Engineer: This site on a Streptomyces acyl carrier protein sets a small nonpolar patch beside a loop crowded with aspartates. How does a binder cover the one without burying the other's charges unpaired?

The target is: MTTAQPPAHDHPTPQTRETTEAPMTVTQWENELRLLFAEVLGMPDVDADDSFFDLGGHSLLASKLTRRVQEAFGVKVPVRRIYQVPTPATLAAYLHAA

The starting 85-residue minibinder is: LLMAIMRRMYEETKPFLERDLEVPEERVRRIFERVVAEEAAERGLPPEELLTPEEKEEMFRRFMIWLRHRLRKRLRRRRRRRRRR

Here is the predicted structure of the unmutated complex.
Amino acid sequence: MTTAQPPAHDHPTPQTRETTEAPMTVTQWENELRLLFAEVLGMPDVDADDSFFDLGGHSLLASKLTRRVQEAFGVKVPVRRIYQVPTPATLAAYLHAA
Amino acid sequence: LLMAIMRRMYEETKPFLERDLEVPEERVRRIFERVVAEEAAERGLPPEELLTPEEKEEMFRRFMIWLRHRLRKRLRRRRRRRRRR
């Protein structure tokens, strides 16, 4: 079977279906997470080294963030993990290593 | 709508950020009220119908947190460069 250009949602990767597509780089994770942080926090932008909690994040917003990560990428992140890796850069490194 | 207002607020406050100037909260609030009124007018709405009072206040609080954080970050970078480790 030949690889096809995947549509955005027709080829979910959370299943065990393995393709030859390249995994997201740490930088790609970082950029996506900066966008999600900004959206969840209601801010113009977020730098990769900005702490979610320094920008007024709290547990309810952290729960929203984890829901958005699951919706966008199919990855479950416990809320307590956000407290441990609270910046786009550190969360990206965590998600990349997973 | 949120991101349109936030983009406008960024553009209106960017000169203060570039000059590392603290901006009184009351001045930022007047800018915010003008931006909201302009967005509402572009959509043919009174400002009260664009955002509830609670939504306005939360947006403003979020923006103030962001603005202060940006200024603090810029001042820390300048202090580190001037002090010369």

Analyst: All structures and outcomes here are computed predictions, unchecked by experiment. Initially, binder M6 and F63 rest on target P44, I65 on target M43 and L55, and W66 on target M43 and P44. Binder R70 and K73 pair with the aspartates. We compare each variant with the parent sequence, the best design so far.

Engineer: Do the binder changes M6→L, R62→I, H69→F and K73→R improve predicted binding?

Analyst: No, they make it much worse, leaving no reliable pose. R62 hydrogen-bonds to the backbone of target L55, and H69 to target D50. Isoleucine and phenylalanine side chains cannot do that, which may contribute.

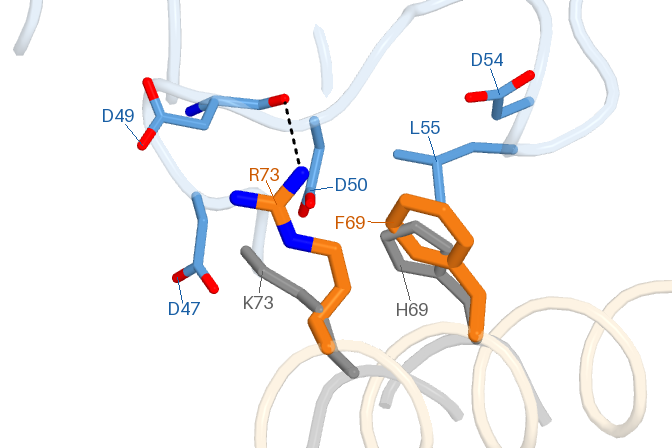
K73→R and H69→F near target D47, D49 and D50, with old side chains gray, new ones orange and target residues blue. Dashes in these pictures mark polar contacts in a single prediction; the description keeps to bonds found in a majority of the models.

Engineer: Where does M6→V, R70→A and R77→Y land relative to the parent sequence?

Analyst: On par, as predicted. A70 gives up salt bridges to target D45, D47 and D50, and Y77 makes no lasting contact. V6 adds target M43, while binder Y10 settles against target P44. Either those gains compensate or R70 is dispensable. The parent sequence stays.

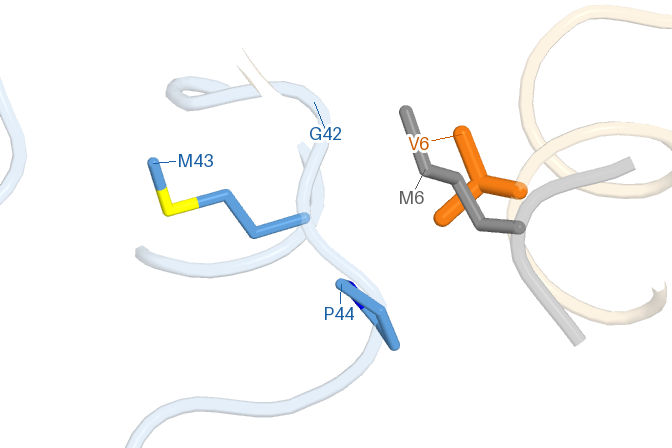
M6→V beside target G42, M43 and P44.

Engineer: Is M3→E, E33→R, I65→R and K73→R expected to bind less or more avidly?

Analyst: Far less avidly, and its placement is uncertain. M3 and I65 both lie by target M43, so putting charges against that nonpolar side chain is a plausible cost.

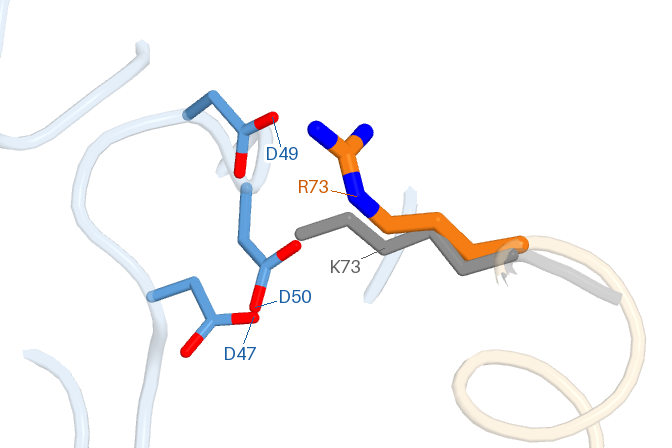
K73→R near target D47, D49 and D50, with the variant overlaid on the earlier pose.

Engineer: Determine whether predicted binding rises after M6→V, F63→L, I65→Q and R70→Q.

Analyst: No, it falls sharply. V6 and L63 still meet target P44, but Q70 only grazes the aspartates. Q65 keeps target M43 and L55 as neighbors, where a polar amide probably fits less well than isoleucine.

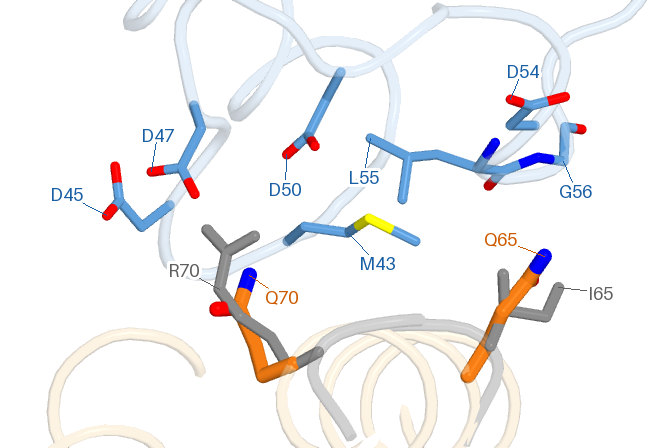
I65→Q and R70→Q near target M43, L55, D45, D47 and D50.

Engineer: Is F63→L, R70→M and R77→E modelled as a tighter or looser binder?

Analyst: Looser. L63 only skims target P44, M70 forms no salt bridges, and E77 loses a faint contact with target D47. Since an earlier variant tolerates losing R70, the smaller side chain at 63 or the added negative charge may matter.

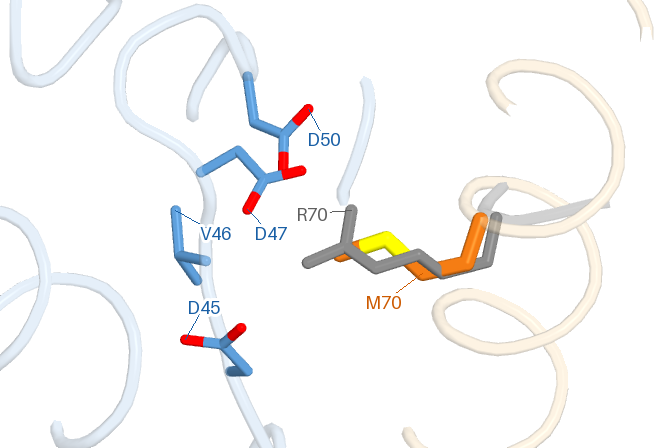
R70→M near target D45, D47 and D50.

Engineer: If the parent sequence acquires L2→R, R70→H and K73→R, which way would predicted binding move?

Analyst: Steeply downward, most likely. R2 loses a slight touch on target G42, and H70 merely brushes the aspartates. R73 bridges target D47 and D50 but misses D49, which lysine reaches. Weakening both charged positions together may be costly.

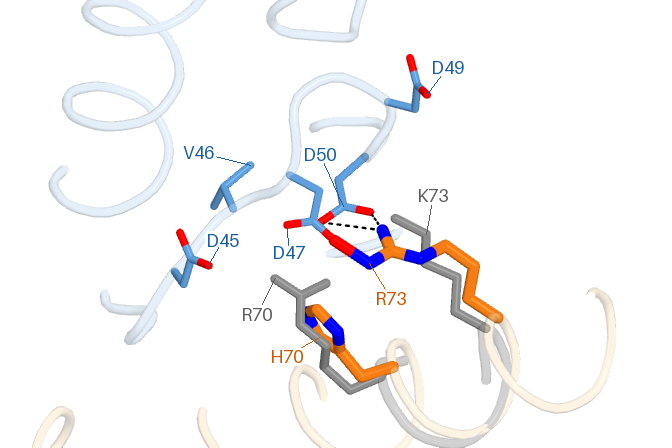
K73→R and R70→H near target D45, D47, D49 and D50.

Engineer: Do M6→W, Y10→M and R70→K improve predicted binding?

Analyst: No, it gets much worse. K70 bridges target D47 and D50 but not D45. W6 covers target M43 and P44, M10 grazes D45 instead of P44, and binder R62 loses its bond to target L55. The bulky tryptophan may shift the fit.

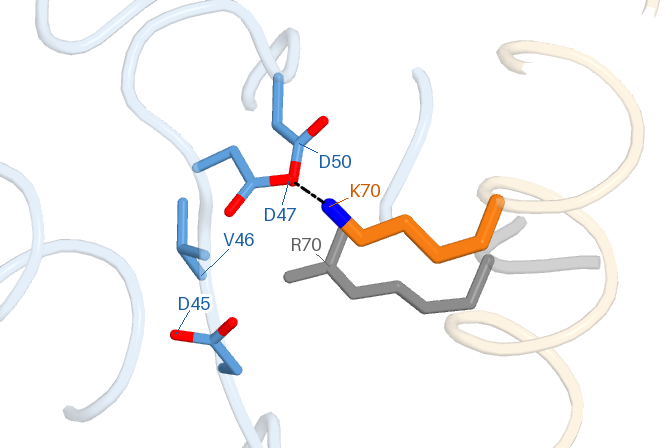
R70→K near target D45, D47 and D50.

Engineer: Where does R62→E, F63→W and R77→Y land?

Analyst: Far below the parent sequence in the predictions, without a dependable pose. Glutamate replaces a hydrogen-bond donor with a negative charge near an acidic surface, and tryptophan may crowd target P44.

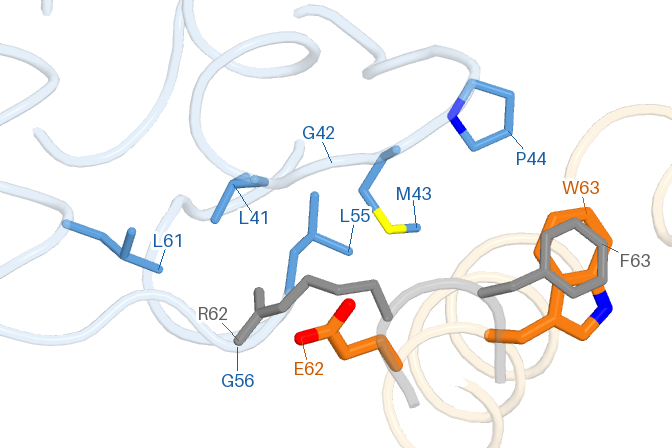
R62→E and F63→W near target M43, P44 and L55.

Engineer: Should we expect R62→L, I65→T and R77→D to bind less or more avidly?

Analyst: Much less avidly. L62 trades its hydrogen bond for contact with target G42 and M43. T65 leaves M43 and only grazes target D54 and L55, while D77 has no stable partner. New contacts from binder M3 and Y10 apparently cannot compensate.

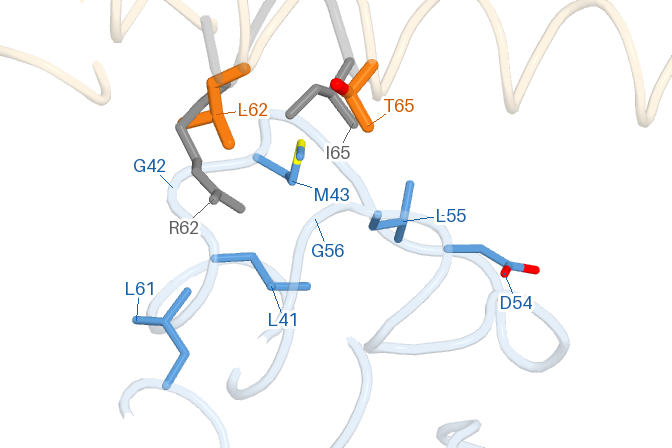
R62→L and I65→T near target G42, M43, D54 and L55.

Engineer: Does predicted binding rise after I65→Y, W66→Y, R70→H and K73→Y?

Analyst: No, it drops heavily, and no clear pose emerges. This removes both cations facing the aspartates, along with the tryptophan that covers target M43 and P44 and hydrogen-bonds to D45. Too much changes to single out one cause.

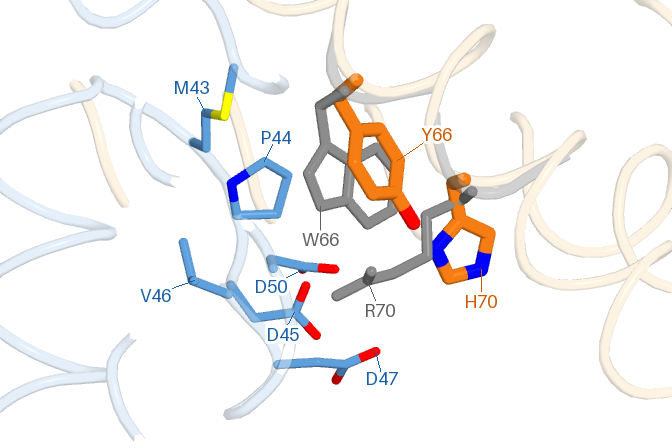
W66→Y and R70→H near target M43, P44, D45 and D47, with the variant overlaid on the earlier pose.

Engineer: Is K14→R, L51→F and R78→L modelled as tighter or looser?

Analyst: Tighter, so it becomes the parent sequence. None of these positions holds a target contact before or after. Binder Y10 settles against target P44, while R70 loses its bridge to target D50. The contacts do not explain the gain, though an effect on the binder's own fold is possible.

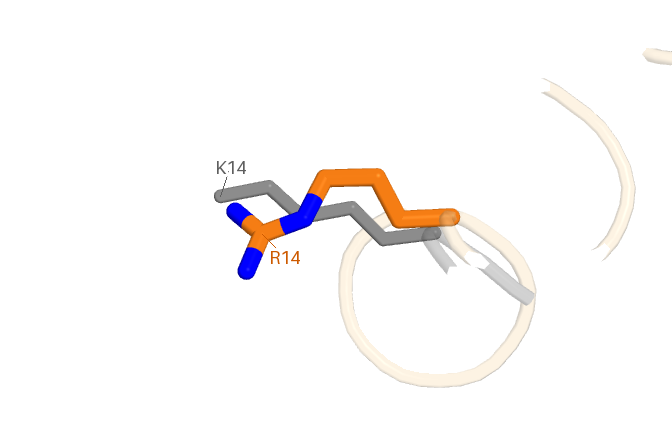
K14→R, with no target residue close enough to draw.

Engineer: If this parent sequence acquires M6→E, R62→Y, F63→R and R77→Q, which way would predicted binding move?

Analyst: Far downward, most likely, and the pose becomes unreliable. M6 now covers target G42, M43 and P44, and F63 also meets P44. Charges probably suit that patch poorly. R62 makes only light contacts here, and R77 no lasting ones.

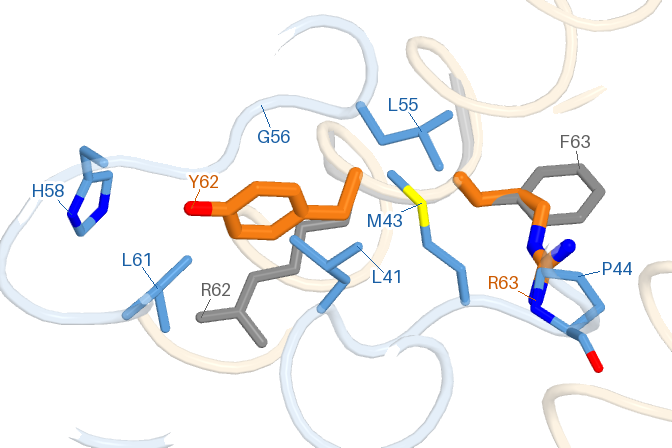
R62→Y and F63→R near target L41, M43 and P44, with the variant overlaid on the earlier pose.

Engineer: Do M6→G, R62→T, F63→R and R70→Y improve predicted binding?

Analyst: No, they make it far worse, with no trustworthy placement. Glycine strips away a side chain covering target P44 and may loosen the binder's first helix, while R63 again puts charge by that proline.

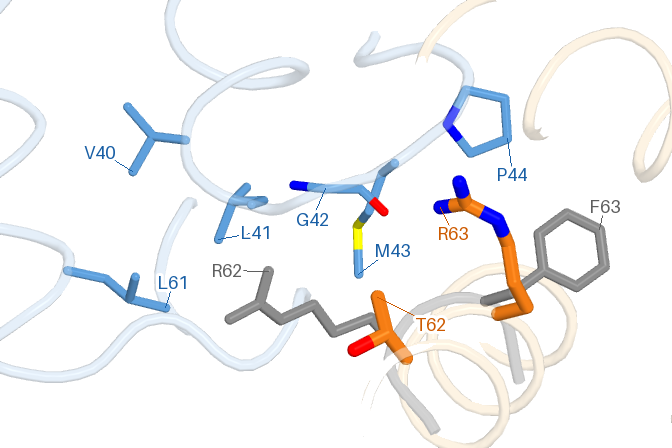
R62→T and F63→R near target L41, M43 and P44, with the variant overlaid on the earlier pose.

Engineer: Where does M6→W, I65→V and W66→F land?

Analyst: Far below in the predictions, with the pose unresolved. Phenylalanine lacks the indole NH for W66's bond to the backbone of target D45, and valine has less reach toward target M43 and L55. Either could contribute, as could bulk at 6.

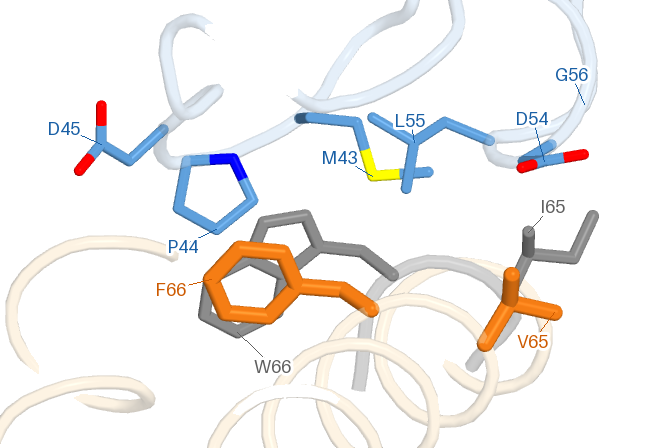
W66→F and I65→V near target M43, P44, D45 and L55.

Engineer: Is Y10→N, F63→Y and I65→V expected to bind less or more avidly?

Analyst: Far less avidly. N10 lets go of target P44, though Y63 keeps it. V65 holds target M43 but loses L55, suggesting that isoleucine's extra carbon helps span the two.

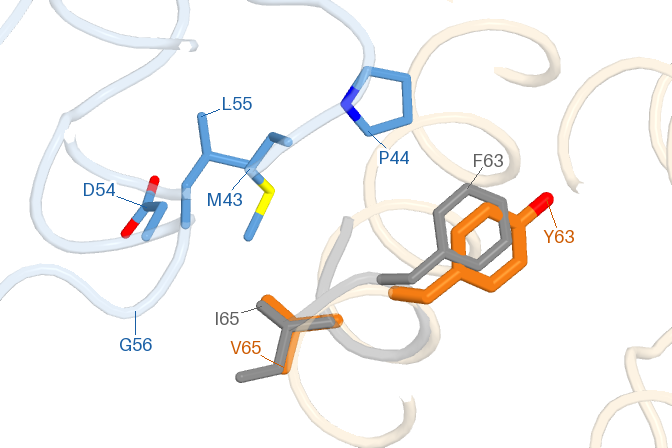
I65→V and F63→Y near target M43, P44 and L55.

Engineer: Determine whether predicted binding rises after L2→A, M6→H, R62→H and R70→H.

Analyst: No, it falls a long way, and the binder has no credible placement. Polar histidine replaces methionine over target M43 and P44. Being mostly neutral, the other histidines probably also weaken attraction to this acidic site.

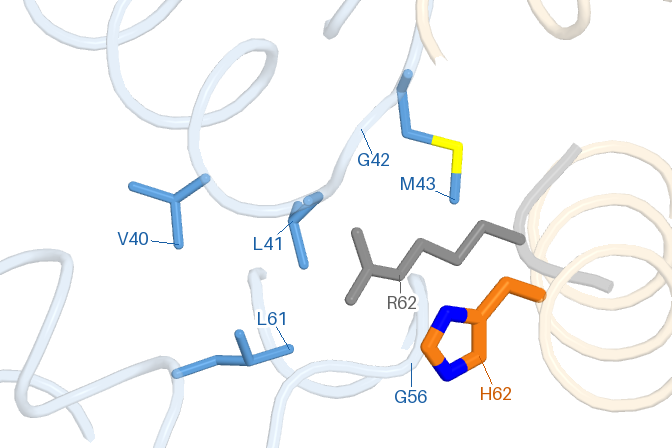
R62→H near target L41, G42, M43 and L61.

Engineer: Is Y10→G, E11→R, T13→V and L50→A modelled as tighter or looser?

Analyst: Tighter, and these changes carry forward. G10 only skims target P44 and binder M6 loses target M43, but binder R70 regains its bridge to target D50. The other changed positions hold no target contact. E11→R may help through overall charge, though nothing isolates it. The tyrosine at 10 appears unnecessary.

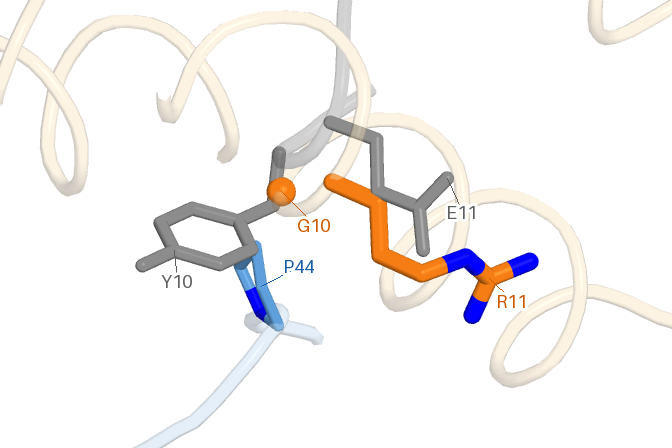
Y10→G and E11→R near target P44.

Engineer: Which design is best overall?

Analyst: That last variant, predicted to bind better than the start through a confidently modelled interface. It carries Y10→G, E11→R, T13→V, K14→R, L50→A, L51→F and R78→L.

Its sequence is: LLMAIMRRMGREVRPFLERDLEVPEERVRRIFERVVAEEAAERGLPPEEAFTPEEKEEMFRRFMIWLRHRLRKRLRRLRRRRRRR

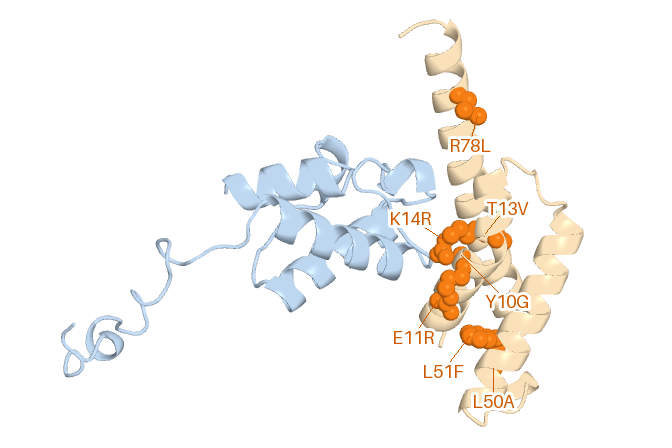
The final complex, with the target pale blue, the binder pale orange and side chains differing from the start as orange spheres.

Engineer: What does this target want from a binder?

Analyst: The predictions favor nonpolar cover for the patch: binder M6 and F63 on target P44, and I65 spanning target M43 and L55, with binder M3 alongside target A38 and E39. Binder W66 joins patch and loop, covering target M43 and P44 while hydrogen-bonding to D45.

Around that, they favor donors and positive charge. Binder R62 bonds to the backbone of target L41, and H69 to target D50. Binder K73 bridges target D47, D49 and D50, and R70 bridges target D45, D47 and D50, although one variant tolerates alanine at 70 with valine at 6.

They disfavor charged or polar groups on the patch, shortening I65, and replacing R62, F63, W66 or K73, even conservatively. Changes always come in groups, so each preference is an inference. The predicted gains come from keeping this core intact and changing positions around it.